User: The target is a metal-binding protein from Gammaproteobacteria, possibly one domain of it: MRTFVPRWLVLTVGALPLLMACSEPEPPKPETQSSLTPPESQSMLAEQPATDLLQVFKSPSCGCCEGWIEHLDSAGLSTSAQHPADLAGVKTEHGIAPQYRSCHTAVSADGYVFEGHVPARYVQAFLAEPPTGAIGLAVPGMPVGSPGMEMGDDFMPYQVLLLKHDGDAEVYARVDSAADQ

The starting design is a 69-residue minibinder: QHMTRRERLERAAERYFEENRERMERRGLGRDLGLKVIMMYFDAYADEFDDEQELIDYVFDQIDIMLDQ

Structure prediction before any mutation:
Amino acid sequence: MRTFVPRWLVLTVGALPLLMACSEPEPPKPETQSSLTPPESQSMLAEQPATDLLQVFKSPSCGCCEGWIEHLDSAGLSTSAQHPADLAGVKTEHGIAPQYRSCHTAVSADGYVFEGHVPARYVQAFLAEPPTGAIGLAVPGMPVGSPGMEMGDDFMPYQVLLLKHDGDAEVYARVDSAADQ
Amino acid sequence: QHMTRRERLERAAERYFEENRERMERRGLGRDLGLKVIMMYFDAYADEFDDEQELIDYVFDQIDIMLDQ
């Protein structure tokens, strides 16, 4: 009667790969320019976490997305554009339900989302005092006259929605004209 | 009947507008502006879809959502 479990056959281990083939010398950094830069200036920049840098995920050729980015830049918000292979996956990963989606998704340093053509004033107001249970703001679709969607004097009234952690949304602001942006 | 992709999308946009004219007009989207908006939606999502019909279906779903706000 067999009293022990069959063991795995130990495969013969091949020769160790020669990892030293990845040895490239690290190029010496420019010796003087970085050393002469005042550490205080770099340290001050590094200690200013209040920069509202938004990662903007968009299609490379989205013109209205670029118009929205310019709107944020004009309001003093910093952005960095990203071109993911799976933009819908980014939206799913951040909890943005299909009915709230637009052409781009912006994400703050703290992980709050701004979906679509949200006016900068509401981005700033939200970041200054995030409501309890909120994940961010959305403007579904691309309403005419929203930031980045300007077409002369034409304007389609729209809502800025507060996106909640439980998947619901509620009205954050009503935008009835360009003056409300 | 040889049409480019853009010409096919324009025909799809015209069909959508005519089928949804009252909904679009209630939102201030007359024919010229409504067709321009639909074509801007196609341009915004064109890189996300290899299949033209998938692009059309997705864009019309997005416009339905916008109109029903």
């Amino acid at each position: 009667m067999r009293t022990f479990v069959p063991r795995w056959l130990v495969l013969t281990v091949g020769a160790l790969p020669l990892l030293m083939a990845c040895s490239e010398p690290e190029p010496p950094k420019p010796e003087t320019q970085s050393s002469l830069t005042p550490p205080e200036s770099q340290s001050m920049l590094a200690e200013q976490p209040a920069t509202d840098l938004l990662q903007v995920f968009k299609s490379p050729s989205c013109g209205c997305c670029e118009g929205w980015i310019e709107h944020l830049d004009s309001a003093g918000l910093s952005t960095s554009a990203q071109h993911p292979a799976d933009l819908a996956g980014v939206k799913t990963e951040h909890g943005i339900a299909p009915q709230y989606r637009s052409c781009h998704t912006a994400v703050s340093a703290d992980g709050y989302v701004f979906e679509g053509h949200v006016p900068a004033r509401y981005v700033q107001a939200f970041l200054a005092e995030p409501p309890t249970g909120a994940i961010g703001l959305a403007v579904p679709g691309m309403p005419v006259g929203s930031p980045g969607m300007e077409m002369g004097d034409d304007f389609m009234p729209y809502q800025v929605l507060l996106l909640k952690h439980d998947g619901d949304a509620e009205v954050y602001a009503r935008v009835d004209s360009a003056a409300d942006q | 009947q040889h049409m480019t992709r853009r010409e096919r999308l324009e025909r799809a946009a015209e069909r959508y507008f005519e089928e949804n004219r009252e909904r679009m007009e209630r939102r201030g989207l007359g024919r010229d502006l409504g067709l321009k908006v639909i074509m801007m939606y196609f341009d915004a999502y064109a890189d996300e879809f290899d299949d033209e019909q998938e692009l059309i279906d997705y864009v019309f779903d997005q416009i339905d959502i916008m109109l029903d706000q």

How does it sit on the target?

Expert: All structures and binding outcomes here are computed predictions, not measurements. The binder lies mainly against target loops. On its second helix, K36, V37, M40, Y41 and A44 cover a patch around the target's M142, M149 and M151. Binder Y41 hydrogen-bonds to the target backbone at M142, and Y45 does so at S102 and C103. Binder R27, L29 and M66 gather around target M156.

User: Could L33F weaken the interaction with the target?

Expert: Yes, it is predicted to weaken it. On binder helix 2, leucine rests against target D154. Phenylalanine also reaches target V144 and M151, but the binder shifts, which suggests the ring is awkward to accommodate. The starting design remains the running best.

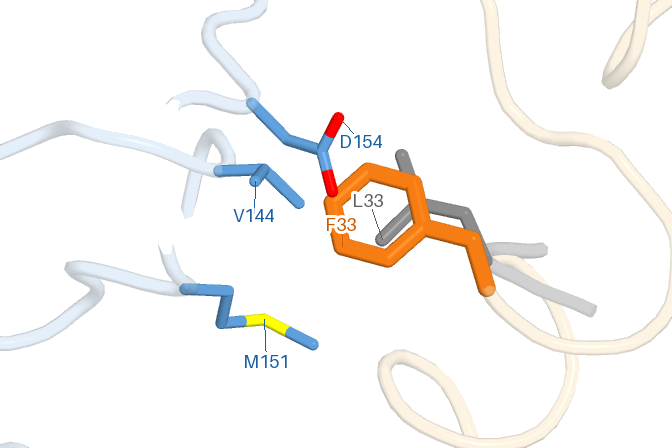
L33F beside target V144, M151 and D154, with the old side chain gray, the new one orange and target residues blue. Each close-up shows one of several predicted models, with close polar atoms joined by dashes; a bond that most other predictions lack is treated as absent in the text.

User: Suppose someone swaps in Y41P. Is that an upgrade for binding?

Expert: No, the prediction is more of a wash, so it is not kept. Proline in helix 2 still touches target M142 but loses the backbone hydrogen bond and the contact with target G141. New contacts from binder M66 and Q69 may compensate.

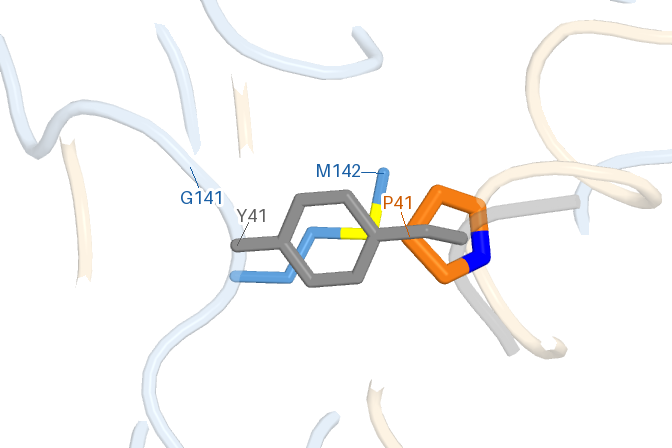
Y41P with target G141 and M142.

User: Does A44W reduce the binder's affinity for the target?

Expert: Yes, it reduces the predicted affinity, so alanine stays. This helix 2 residue sits against target M142. Tryptophan adds target C64 and M149, but binder D47 loses its hydrogen bond to target S59, and binder E48 leaves target L87. The bulky ring probably pushes those neighbors away.

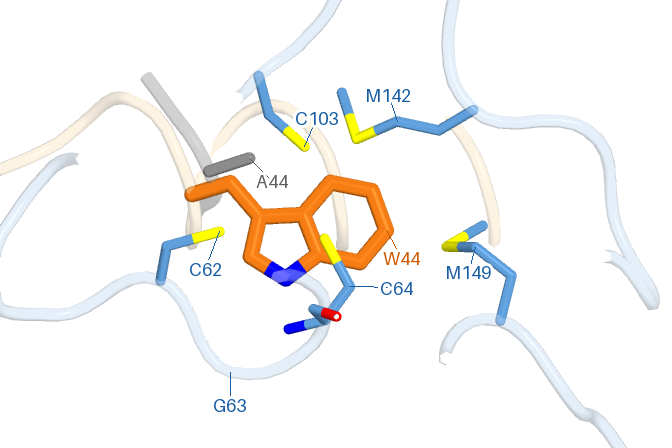
A44W among target C64, M142, M149 and nearby residues.

User: Could Y45F weaken the interaction?

Expert: Unlikely; modelled binding stays similar, and the running best is unchanged. Without the hydroxyl, this helix 2 ring still lies against target S102 and C103, but loses its hydrogen bonds to their backbone and its contact with target M142. Those bonds apparently contribute little overall.

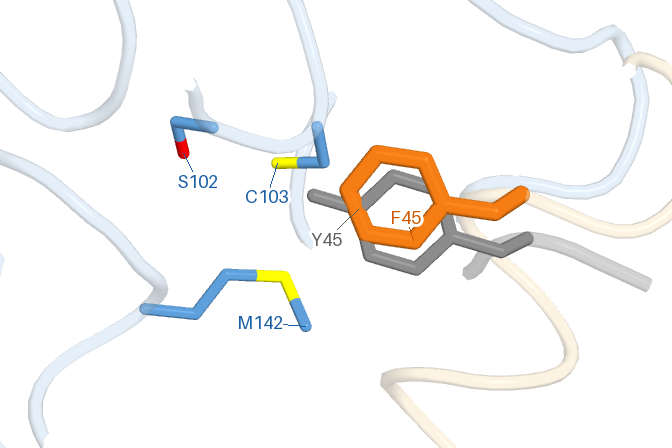
Y45F with target S102, C103 and M142.

User: Would swapping in D61F be an upgrade?

Expert: Yes, a predicted upgrade, and this mutant becomes the running best. Aspartate on binder helix 3 has no lasting target contact, whereas phenylalanine settles against target P98. Aromatic rings pair well with proline, so this plausibly adds a nonpolar anchor.

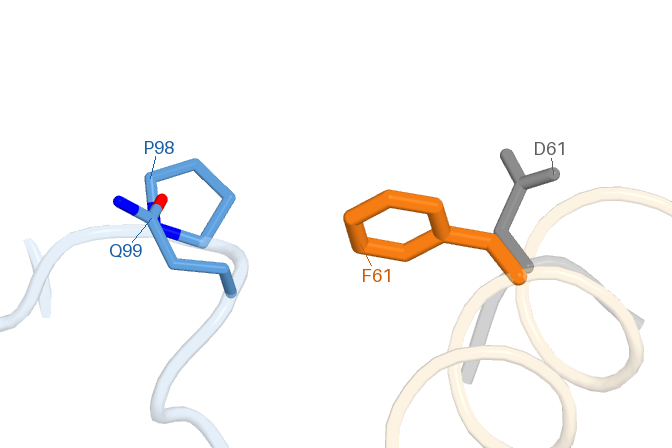
D61F beside target P98 and Q99.

User: Does F61G reduce affinity?

Expert: Yes, computed affinity falls, so F61 stays. Glycine has no side chain to reach target P98, and it may also loosen the helix. That fits the idea that the ring's contact matters.

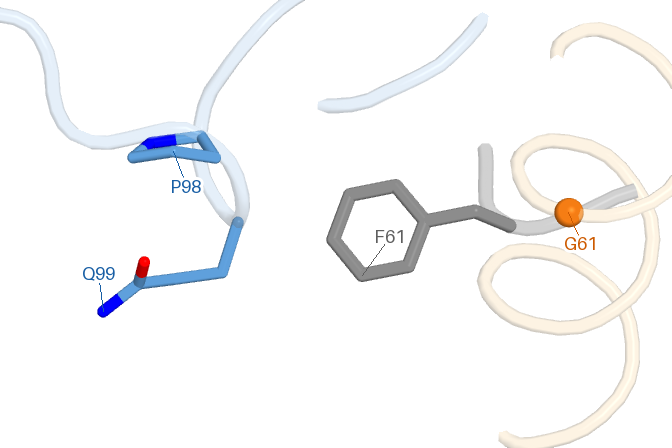
F61G beside target P98 and Q99.

User: Could Y41H weaken the interaction?

Expert: Unlikely; it is expected to strengthen it, and it joins D61F in the running best. Histidine gives up target G141 but keeps both the contact and the backbone hydrogen bond with target M142. Binder F61 gains target Q99, and binder Q62 bonds to the backbone of target P98, while binder V37, D43 and D47 lose contacts. A smaller ring that preserves the hydrogen bond, as proline cannot, may let helix 3 seat better.

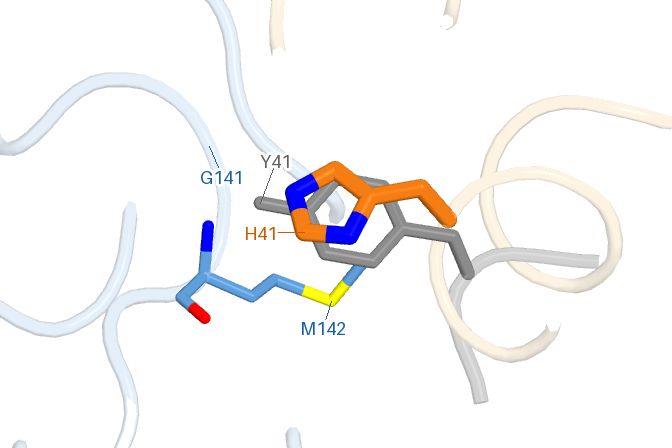
Y41H with target G141 and M142.

User: Suppose M66S goes in. Is that an upgrade?

Expert: No, a predicted downgrade, so it is dropped. From helix 3, methionine nestles against target P143 and M156, while serine only grazes that area. Contacts appear elsewhere, including binder F49 with target W8, but they seem not to replace a long, flexible side chain on this nonpolar patch.

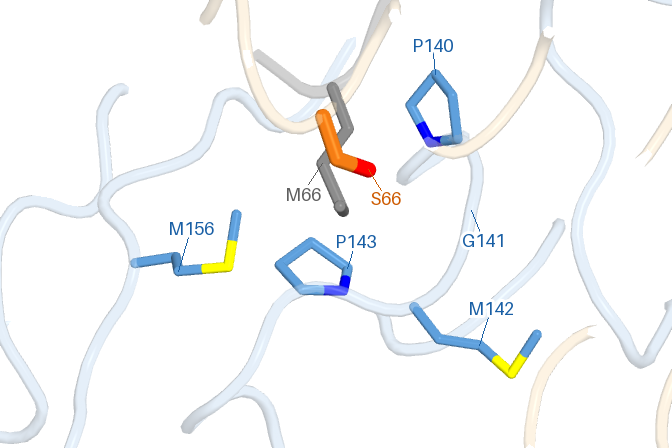
M66S among target P140, G141, M142, P143 and M156.

User: Does L67K reduce affinity?

Expert: Yes, modelled affinity drops, and leucine stays. This helix 3 leucine only brushes target M156, and lysine makes no stable target contact. So small a change in contacts does not readily explain the result.

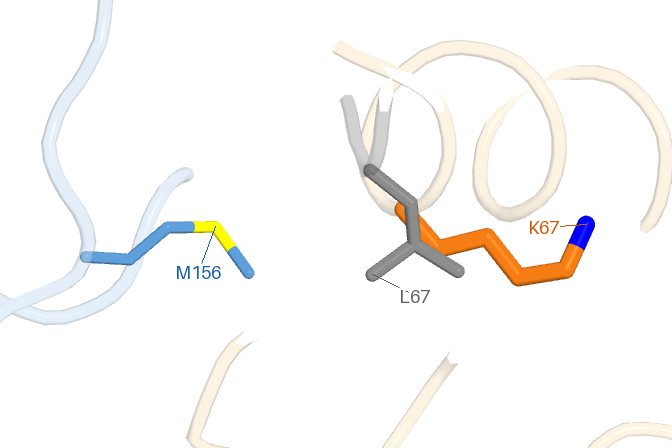
L67K near target M156.

User: Could D47L weaken binding?

Expert: Unlikely; it is predicted to stay similar, and aspartate is retained. In the running best, this helix 2 residue only skims target S59, and leucine does the same. Neither seems engaged enough here for its chemistry to matter.

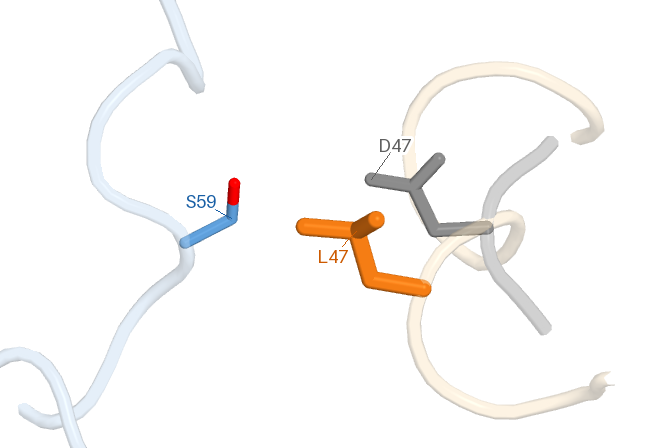
D47L near target S59.

User: Would L33R be an upgrade?

Expert: No, it is computed to be a downgrade and is set aside. Arginine forms a salt bridge with target D154 and trades target V144 for M151. As with phenylalanine, a larger side chain may fit poorly, even though this one finds a complementary charge.

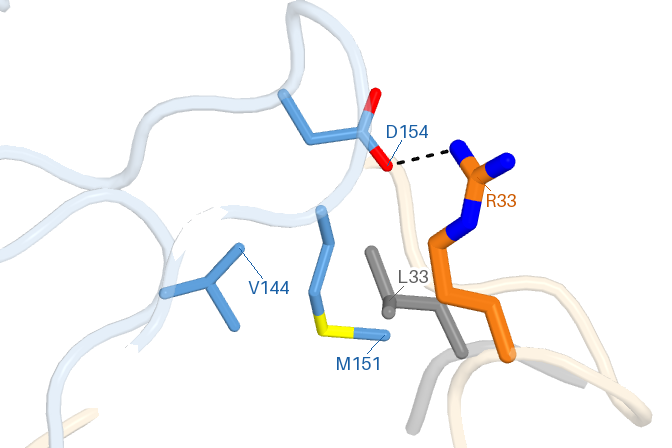
L33R with target V144, M151 and D154.

User: Does E48F reduce affinity?

Expert: No, it leaves predicted affinity about as it is, and glutamate stays. At the end of helix 2, glutamate touches target A88, while phenylalanine lies against target L87 and K91. This looks like an even exchange of contacts.

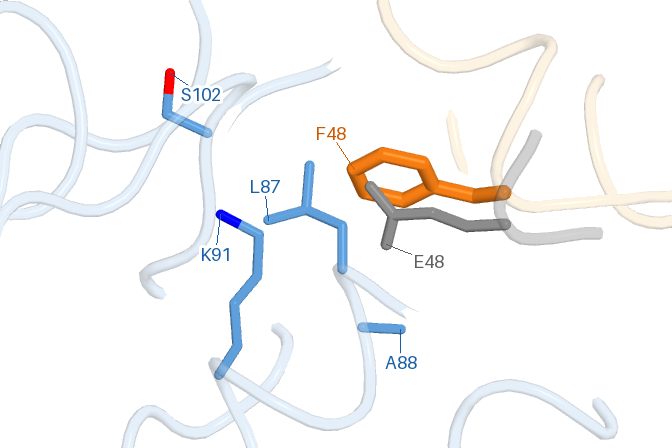
E48F with target L87, A88, K91 and S102.

User: Could L33S weaken the interaction?

Expert: Unlikely; computed binding is similar, so leucine remains. Serine loses target V144 but hydrogen-bonds to target D154. Binder L29 and V37 take over the V144 contact, while binder Y45 and F61 lose some contact. This position seems to tolerate a smaller residue better than a larger one.

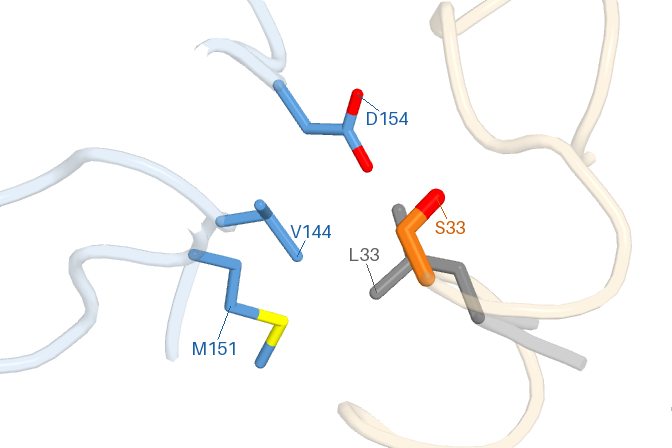
L33S with target V144, M151 and D154.

User: Suppose someone swaps in M40A. Is that an upgrade?

Expert: Yes, a predicted upgrade, carried forward with D61F and Y41H. Methionine on helix 2 presses against target M149 and M151, whereas alanine only lightly meets them and target M142. Binder V37 gains target V144, though binder Q62 loses its bond to target P98. Trimming the side chain may relieve crowding against the target's methionines.

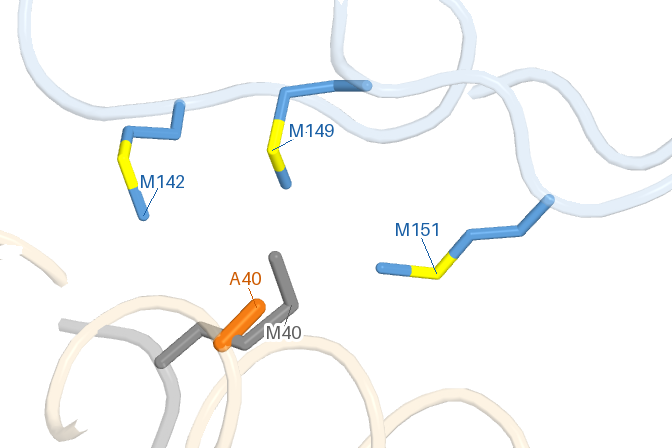
M40A facing target M142, M149 and M151.

User: Does E54M reduce affinity?

Expert: No, expected affinity is about the same, and the mutation is not kept. Neither side chain on helix 3 holds a consistent target contact in this comparison. Binder D47 gains a hydrogen bond to the backbone of target S61, without evident benefit.

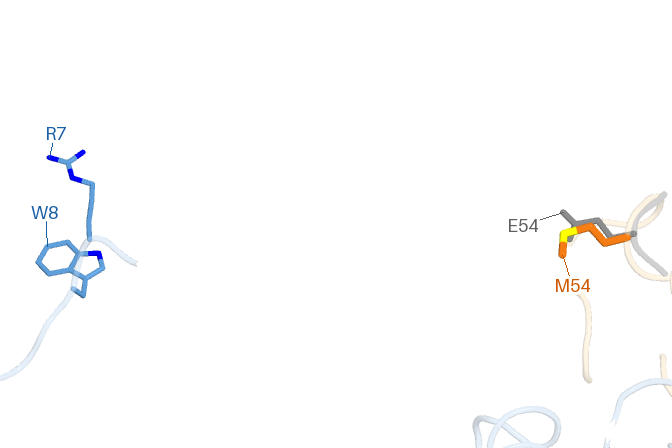
E54M near target R7 and W8.

User: Could Y45H weaken the interaction?

Expert: Unlikely; the prediction is stronger binding, and this mutant becomes the running best. Histidine keeps the contact with target C103 but gives up target S102 and tyrosine's backbone hydrogen bonds. Binder D47 gains the bond to the backbone of target S61, but that also appears with E54M, so it is a doubtful explanation. Since phenylalanine makes little difference here, a smaller, polar ring may simply suit the site.

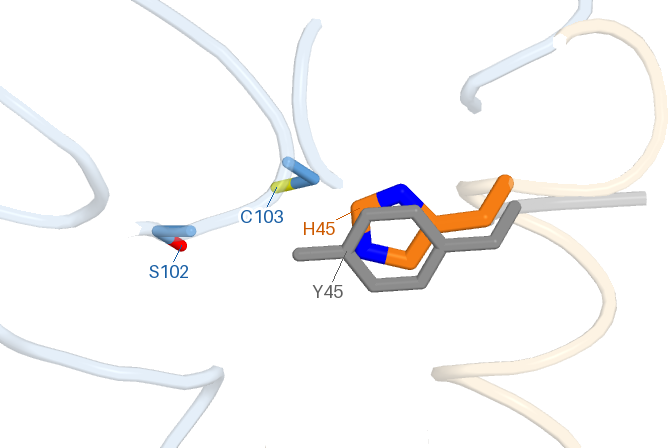
Y45H beside target S102 and C103.

User: Would F61Y be an upgrade?

Expert: No, it is modelled as a wash, and phenylalanine stays. Both rings lie against target W8, P98 and Q99. The ring appears to do the work, with little added by the hydroxyl.

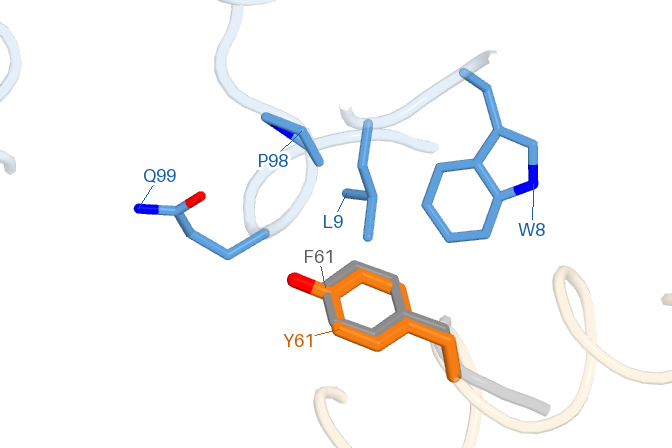
F61Y among target W8, L9, P98 and Q99.

User: Does Q53D reduce affinity?

Expert: No, predicted affinity holds about level, and glutamine stays. Neither residue at this helix 3 position keeps in touch with the target, which probably explains why the added charge matters little.

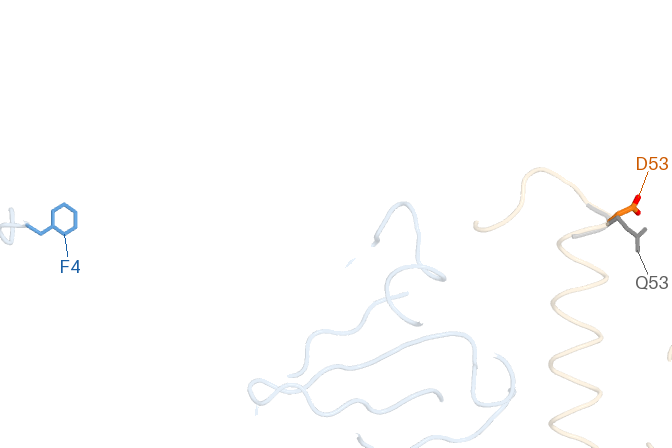
Q53D near target F4.

User: Which design comes out best overall?

Expert: The one carrying M40A, Y41H, Y45H and D61F. It is predicted to bind far better than the start, and its interface is modelled with confidence.

Its sequence is: QHMTRRERLERAAERYFEENRERMERRGLGRDLGLKVIMAHFDAHADEFDDEQELIDYVFFQIDIMLDQ

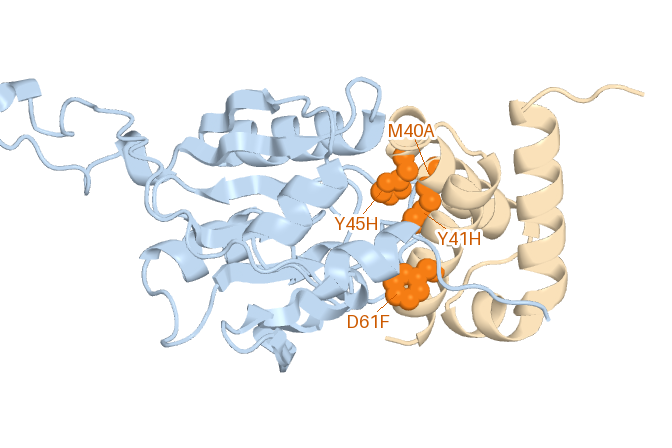
The whole final complex, with the target pale blue, the binder pale orange and side chains that differ from the start as orange spheres.

User: What does this target want from a binder?

Expert: The predictions favor compact side chains where helix 2 meets the target's loops. That means alanine at binder positions 40 and 44, against target M149 and M142, histidine at 41 to bond with the backbone of target M142, and histidine at 45 against target C103.

On helix 3 they favor larger nonpolar groups: a phenylalanine or tyrosine ring at 61 against target W8, P98 and Q99, and methionine at 66 against target G141, M142, P143 and M156. Leucine is preferred to lysine at 67. Binder positions 47, 48, 53 and 54 tolerate the substitutions tried.

The predictions argue against extra bulk at binder positions 33 and 44, and against cutting back the side chains at 61 and 66. More contacts or an added salt bridge do not by themselves improve predicted binding; matching each side chain to the available space seems to matter more.